# Nanobody edits against a VOC domain-containing protein

The starting design is a 116-residue nanobody that sits against a helix and the following loop of its target, a VOC domain-containing protein from Actinomycetes. All structures and binding outcomes described here come from computation, not from experiment.

Target sequence: MTTTLRLVAFAIDCPDPRALAEFYGRLLGWEIDESETEDDWVELADPAGGAGLGFQRDPGYRPPTWPSREVPQMMHLDIRVSTLAEGHEQAIAAGATPLPQPPDQQGASWRVYADPAGHPFCLCAPQG

Starting design: QLQLVESGGGLVQAGGSLRLSCTASGSSDYMGWFRQGPGKEREFVAVIFSESGNTYYVDSVKGRFTISRDNAKNTLYLQMNSLKSEDTAVYYCAADDAETGRFGYWGKGTRVTVSS

Residues are numbered sequentially along each chain, not by an antibody scheme. The binder's S52, N54 and Y56 hydrogen-bond to E89 on the target helix, and Y56 also lies against target E89, Q90 and A93. Binder F49 rests on target E89 and I92, binder Y30 touches I92, and binder F44 and V47 cover A93. Binder R102 reaches T97 in the target loop. Each round edits the parent, meaning the best design so far.

## F49->R

What happens when the binder's F49 becomes arginine?

F49->R is predicted to diminish binding sharply. The parent's ring lies across target E89 and I92, whereas the variant has no reliable placement on the target. Arginine could in principle pair with glutamate, but that apparently cannot replace a flat, nonpolar surface. The starting design remains the parent.

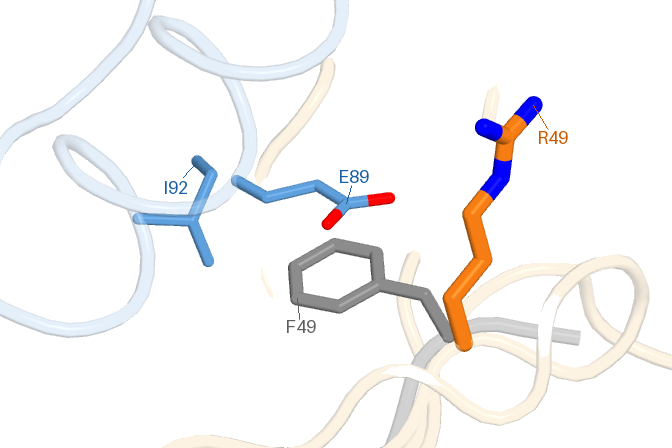
F49->R is laid onto the parent's pose, with the old side chain gray, the new one orange, and target E89 and I92 blue. Each close-up shows one of several predicted models, with close polar atoms joined by dashes; the text counts only contacts that most of the models share.

## F49->K

How does lysine fare at the same binder position?

F49->K scores far below the parent. The model cannot settle on a bound arrangement, so there are no new contacts to inspect. A flexible chain with a charged tip is probably a poor cover for target I92, and F49 stays.

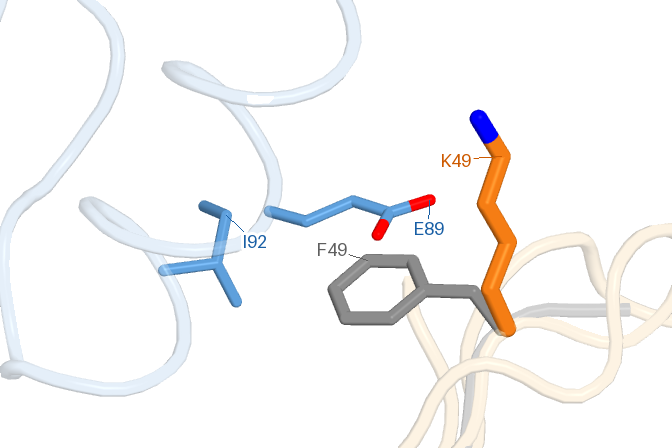
F49->K is overlaid on the parent's pose beside target E89 and I92.

## F49->N

What does a small, neutral amide do in place of binder F49?

With F49->N, the design is much less likely to bind, by the model, and it too lacks a dependable pose. Since asparagine is uncharged, positive charge cannot be the whole problem here. The likelier common cause is loss of the ring against target E89 and I92, so the parent keeps it.

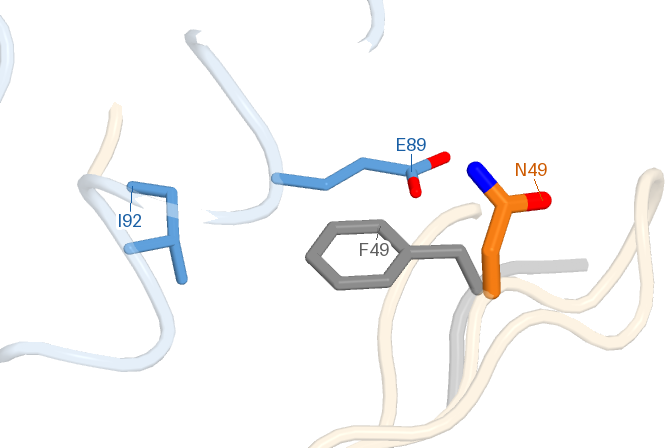
F49->N appears on the parent's pose with target E89 and I92.

## R102->Y

How does the design respond to tyrosine at 102, in the binder's CDR3 loop?

R102->Y is predicted to boost binding. Arginine leans on target T97, while tyrosine keeps that contact and extends to I92 and P98. The ring plausibly helps in this parent by spanning nonpolar surfaces on both helix and loop. This variant becomes the parent.

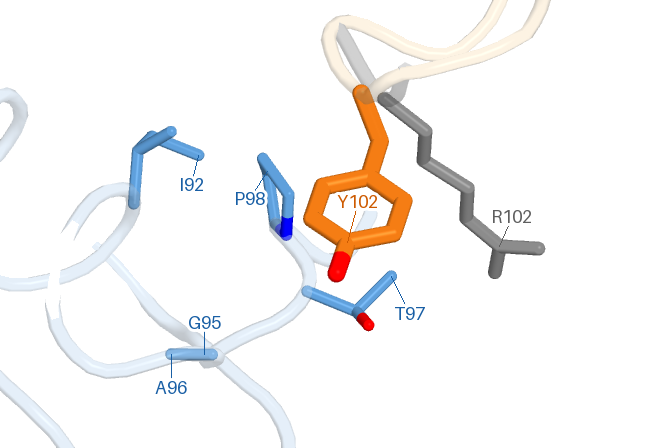
R102->Y is shown with target I92, G95, A96, T97 and P98.

## Y30->I

What follows from placing isoleucine at 30, in the binder's CDR1 loop?

The Y30->I variant is expected to be a much weaker binder. Tyrosine rests against target I92, and without it the model finds no convincing complex. Isoleucine is hydrophobic but shorter and branched, which suggests that reach or ring shape matters here. Y30 is retained.

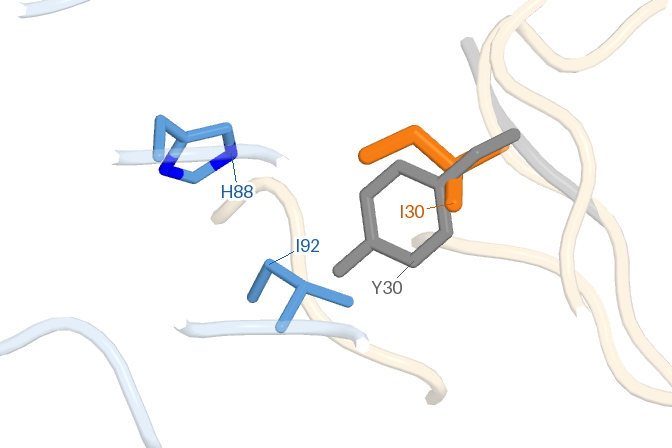
Y30->I is set on the parent's pose near target H88 and I92.

## G104->T

What is the effect of giving the binder's G104 a threonine side chain?

G104->T scores below the parent and is dropped. Neither residue makes a lasting contact with the target, so the contacts do not explain the result. Glycine may allow a CDR3 backbone shape that threonine disfavors.

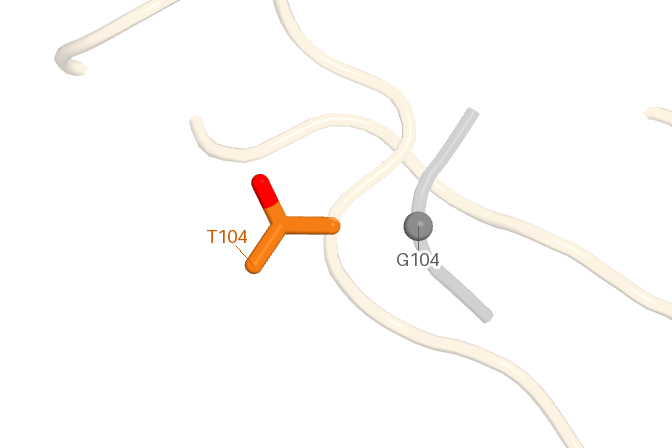
G104->T is shown with no target residue close enough to draw.

## S52->K

How does lysine do at 52, in the binder's CDR2 loop?

S52->K makes the design far less likely to bind, by the model. Serine hydrogen-bonds to target E89, while the lysine variant cannot be placed with any certainty. Although its charge complements glutamate, lysine may be too long for a spot that suits a short hydroxyl side chain. The parent is unchanged.

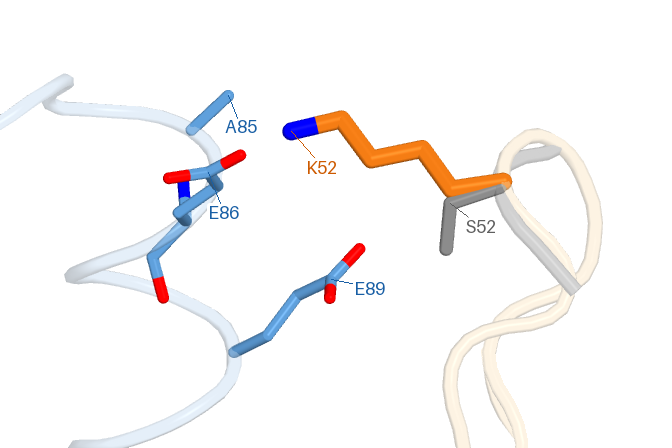
S52->K is superimposed on the parent's pose with target A85, E86 and E89.

## G101->S and F103->W

What comes of changing both neighbors of the binder's Y102 together?

G101->S with F103->W is expected to give a stronger binder. Glycine only grazes target H88, I92 and P98, whereas S101 forms a backbone hydrogen bond to H88. Tryptophan sits against I92 as phenylalanine does, and elsewhere binder V47 loses its contact with target A93.

The new bond, the broader ring or both could account for the gain, since neither edit is tested alone. Both pass into the new parent, alongside Y102.

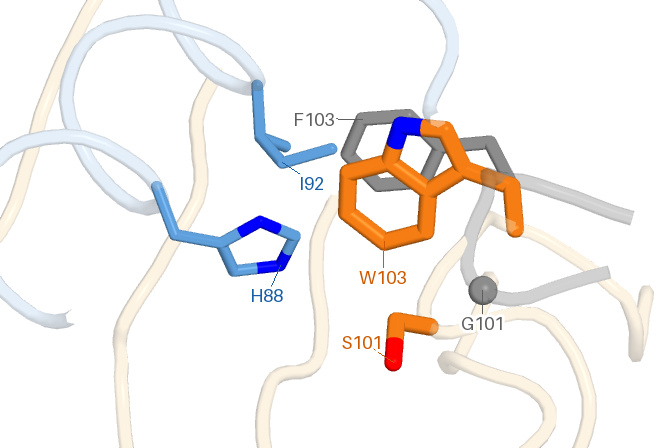
G101->S and F103->W are shown with target H88 and I92.

## Y56->W

What does tryptophan do in place of the binder's Y56?

Y56->W is predicted to diminish binding greatly, and it leaves the pose unresolved. In the parent, tyrosine hydrogen-bonds to target E89 while lying against E89 and A93. Tryptophan remains aromatic but is bulkier and lacks the hydroxyl, so it probably cannot do both jobs. Y56 stays.

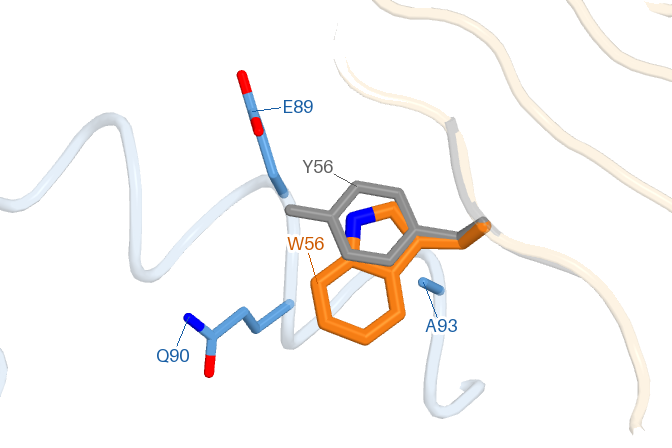
Y56->W is laid over the parent's pose beside target E89, Q90 and A93.

## N54->S and Y56->R

How does the binder fare with serine at 54 and arginine at 56?

Together, N54->S and Y56->R score far below the parent. Both original residues hydrogen-bond to target E89, and the variant has no trustworthy pose. Serine may fall short of the glutamate, and arginine gives up the ring against A93, but their effects cannot be separated. Neither is kept.

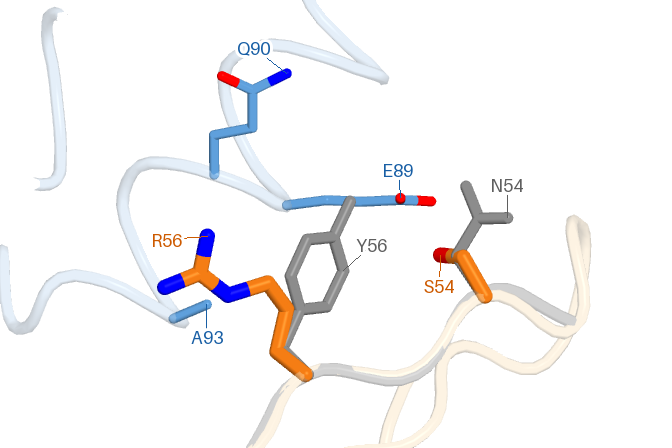
N54->S and Y56->R appear on the parent's pose with target E89, Q90 and A93.

## F49->D and Y102->L

What results from pairing aspartate at binder position 49 with leucine at 102?

F49->D with Y102->L is expected to make a far weaker binder. In the parent, F49 covers target E89 and I92, and Y102 meets I92, T97 and P98. No clear complex emerges for the variant. Earlier edits at 49 make aspartate the main suspect, especially as it could repel E89, though leucine's share is unknown. Both edits are discarded.

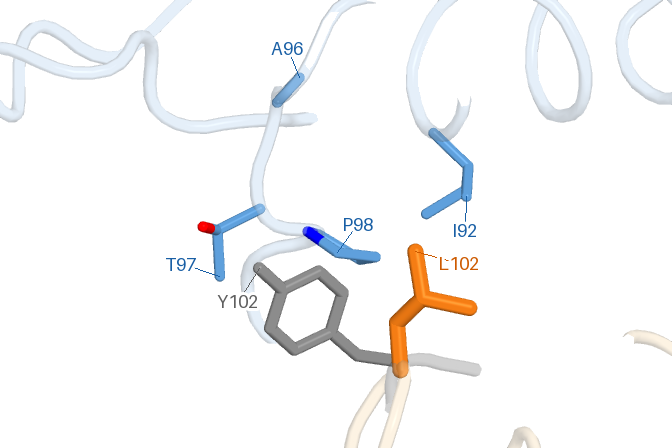
Y102->L is overlaid on the parent's pose with target I92, A96, T97 and P98.

## S52->R

How does arginine compare with serine at binder position 52?

S52->R scores far below the parent. Serine's hydrogen bond to target E89 has no identifiable replacement, because the variant's placement is uncertain. As with lysine, the long side chain may crowd the binder residues gathered around that glutamate. S52 remains.

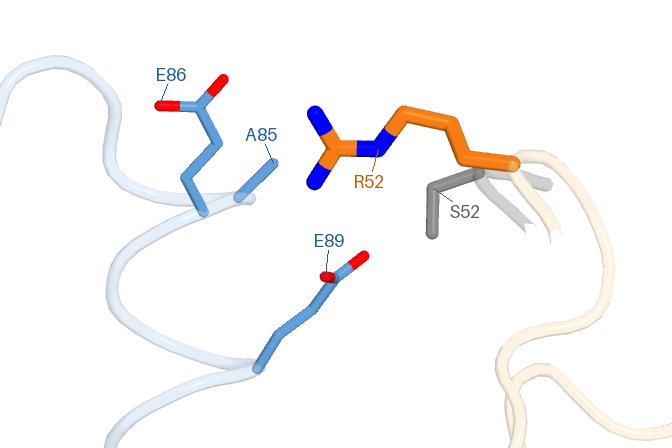
S52->R is set on the parent's pose near target A85, E86 and E89.

## S52->H

What happens with histidine at that same position?

The S52->H design is much less likely to bind, by the model, and is set aside. Histidine can donate a hydrogen bond, yet no firm pose shows it taking over serine's bond to target E89. Because it is usually neutral, size or geometry seems a better explanation than charge for the results at 52.

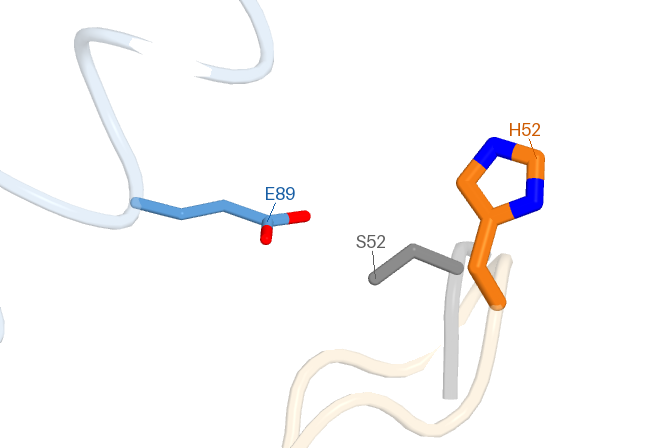
S52->H is superimposed on the parent's pose beside target E89.

## Y30->V and Y56->R

What is the effect of exchanging binder Y30 for valine and Y56 for arginine?

Y30->V with Y56->R is predicted to diminish binding severely. The edits remove the ring on target I92 and the tyrosine that bonds to E89 and touches A93, and the model no longer docks the binder reliably. Other edits at both positions also fare poorly, so either change could be responsible. The parent stands.

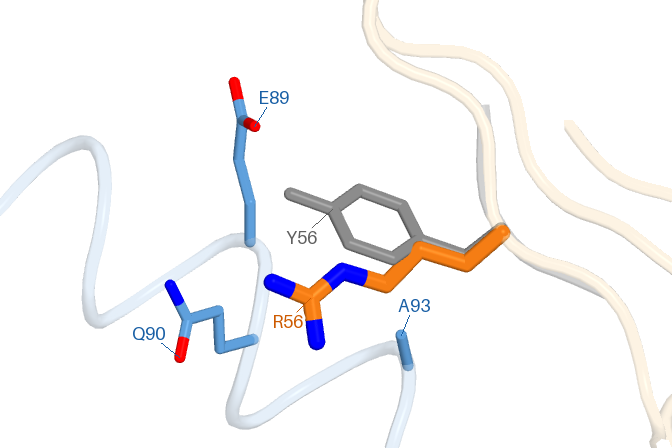
Y56->R appears on the parent's pose with target E89, Q90 and A93.

## Y102->R

How does arginine do at binder position 102, now flanked by S101 and W103?

Y102->R scores above the parent and is carried forward. Arginine gives up tyrosine's contact with target I92, but stays against T97 and P98 and adds a hydrogen bond to the P98 backbone. Elsewhere, binder F44 and V47 regain target A93, and binder S101 trades its backbone bond to H88 for contact with P98.

This reverses the preference seen in round 4. The parents differ in the neighbors at 101 and 103, which may now position arginine to make a bond it lacks in the starting design.

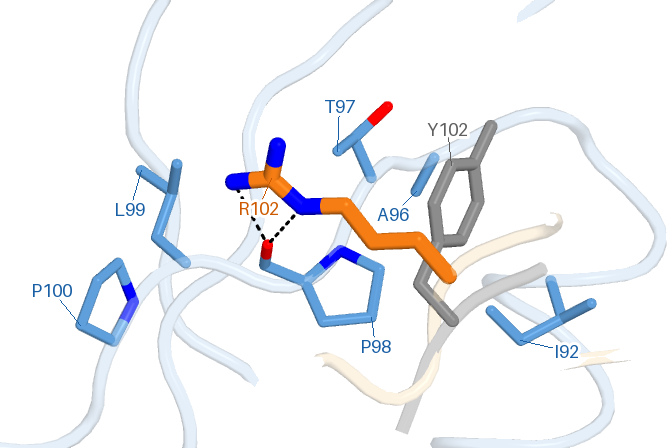
Y102->R is shown with target I92, A96, T97, P98, L99 and P100.

## S52->R and R102->K

What do arginine at 52 and lysine at 102 do to the binder in combination?

With S52->R and R102->K, the design is expected to be a much weaker binder, and neither edit is kept. R52 replaces serine's hydrogen bond with a salt bridge to target E89. K102 still lies along target T97 and P98 but lacks the bond to the P98 backbone.

S52->R is costly alone in round 12, so fitting arginine in may cost more than the salt bridge returns. The lost backbone bond could also contribute.

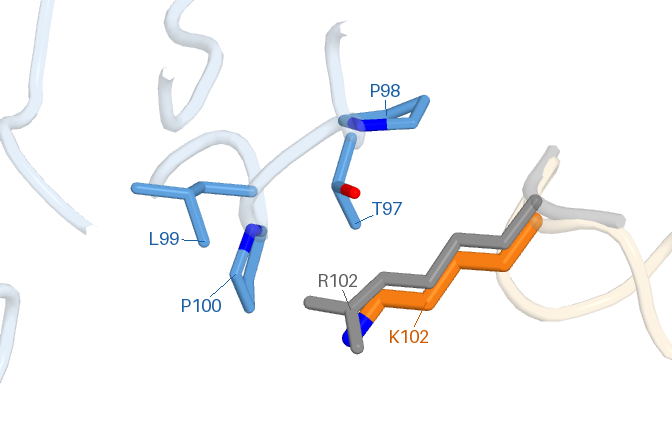
R102->K is shown with target T97, P98, L99 and P100.

## The best design and what the target wants

The best design overall comes from round 15. It scores far above the start, and its interface is predicted with confidence. Because position 102 returns to arginine, its only net edits are G101->S and F103->W.

Final design: QLQLVESGGGLVQAGGSLRLSCTASGSSDYMGWFRQGPGKEREFVAVIFSESGNTYYVDSVKGRFTISRDNAKNTLYLQMNSLKSEDTAVYYCAADDAETSRWGYWGKGTRVTVSS

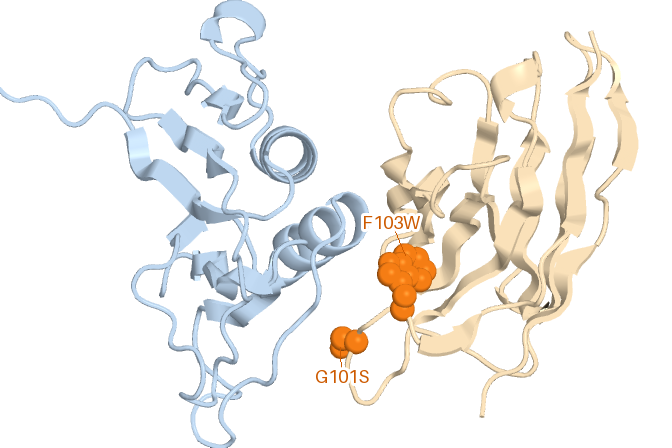
The whole final complex is shown with the target pale blue, the binder pale orange, and the side chains that differ from the start as orange spheres.

The predictions favor a binder that surrounds target E89 with neutral hydrogen-bond donors: a small serine at 52, asparagine at 54 and tyrosine at 56. They also favor aromatic cover for target I92, supplied by Y30, F49 and W103. Binder F44 and V47, which no round edits, join Y56 against target A93.

At the target's T97 and P98, the preferred side chain depends on its neighbors. Tyrosine at binder position 102 scores above arginine between G101 and F103, but the best combination is S101, R102 and W103, with arginine bonding to the P98 backbone.

The predictions disfavor larger side chains at binder position 52, polar or charged replacements for F49, isoleucine at 30, tryptophan at 56 and threonine at 104. Every variant that puts lysine or arginine near target E89 scores far below its parent, which suggests that a close fit around this glutamate matters more than an opposite charge.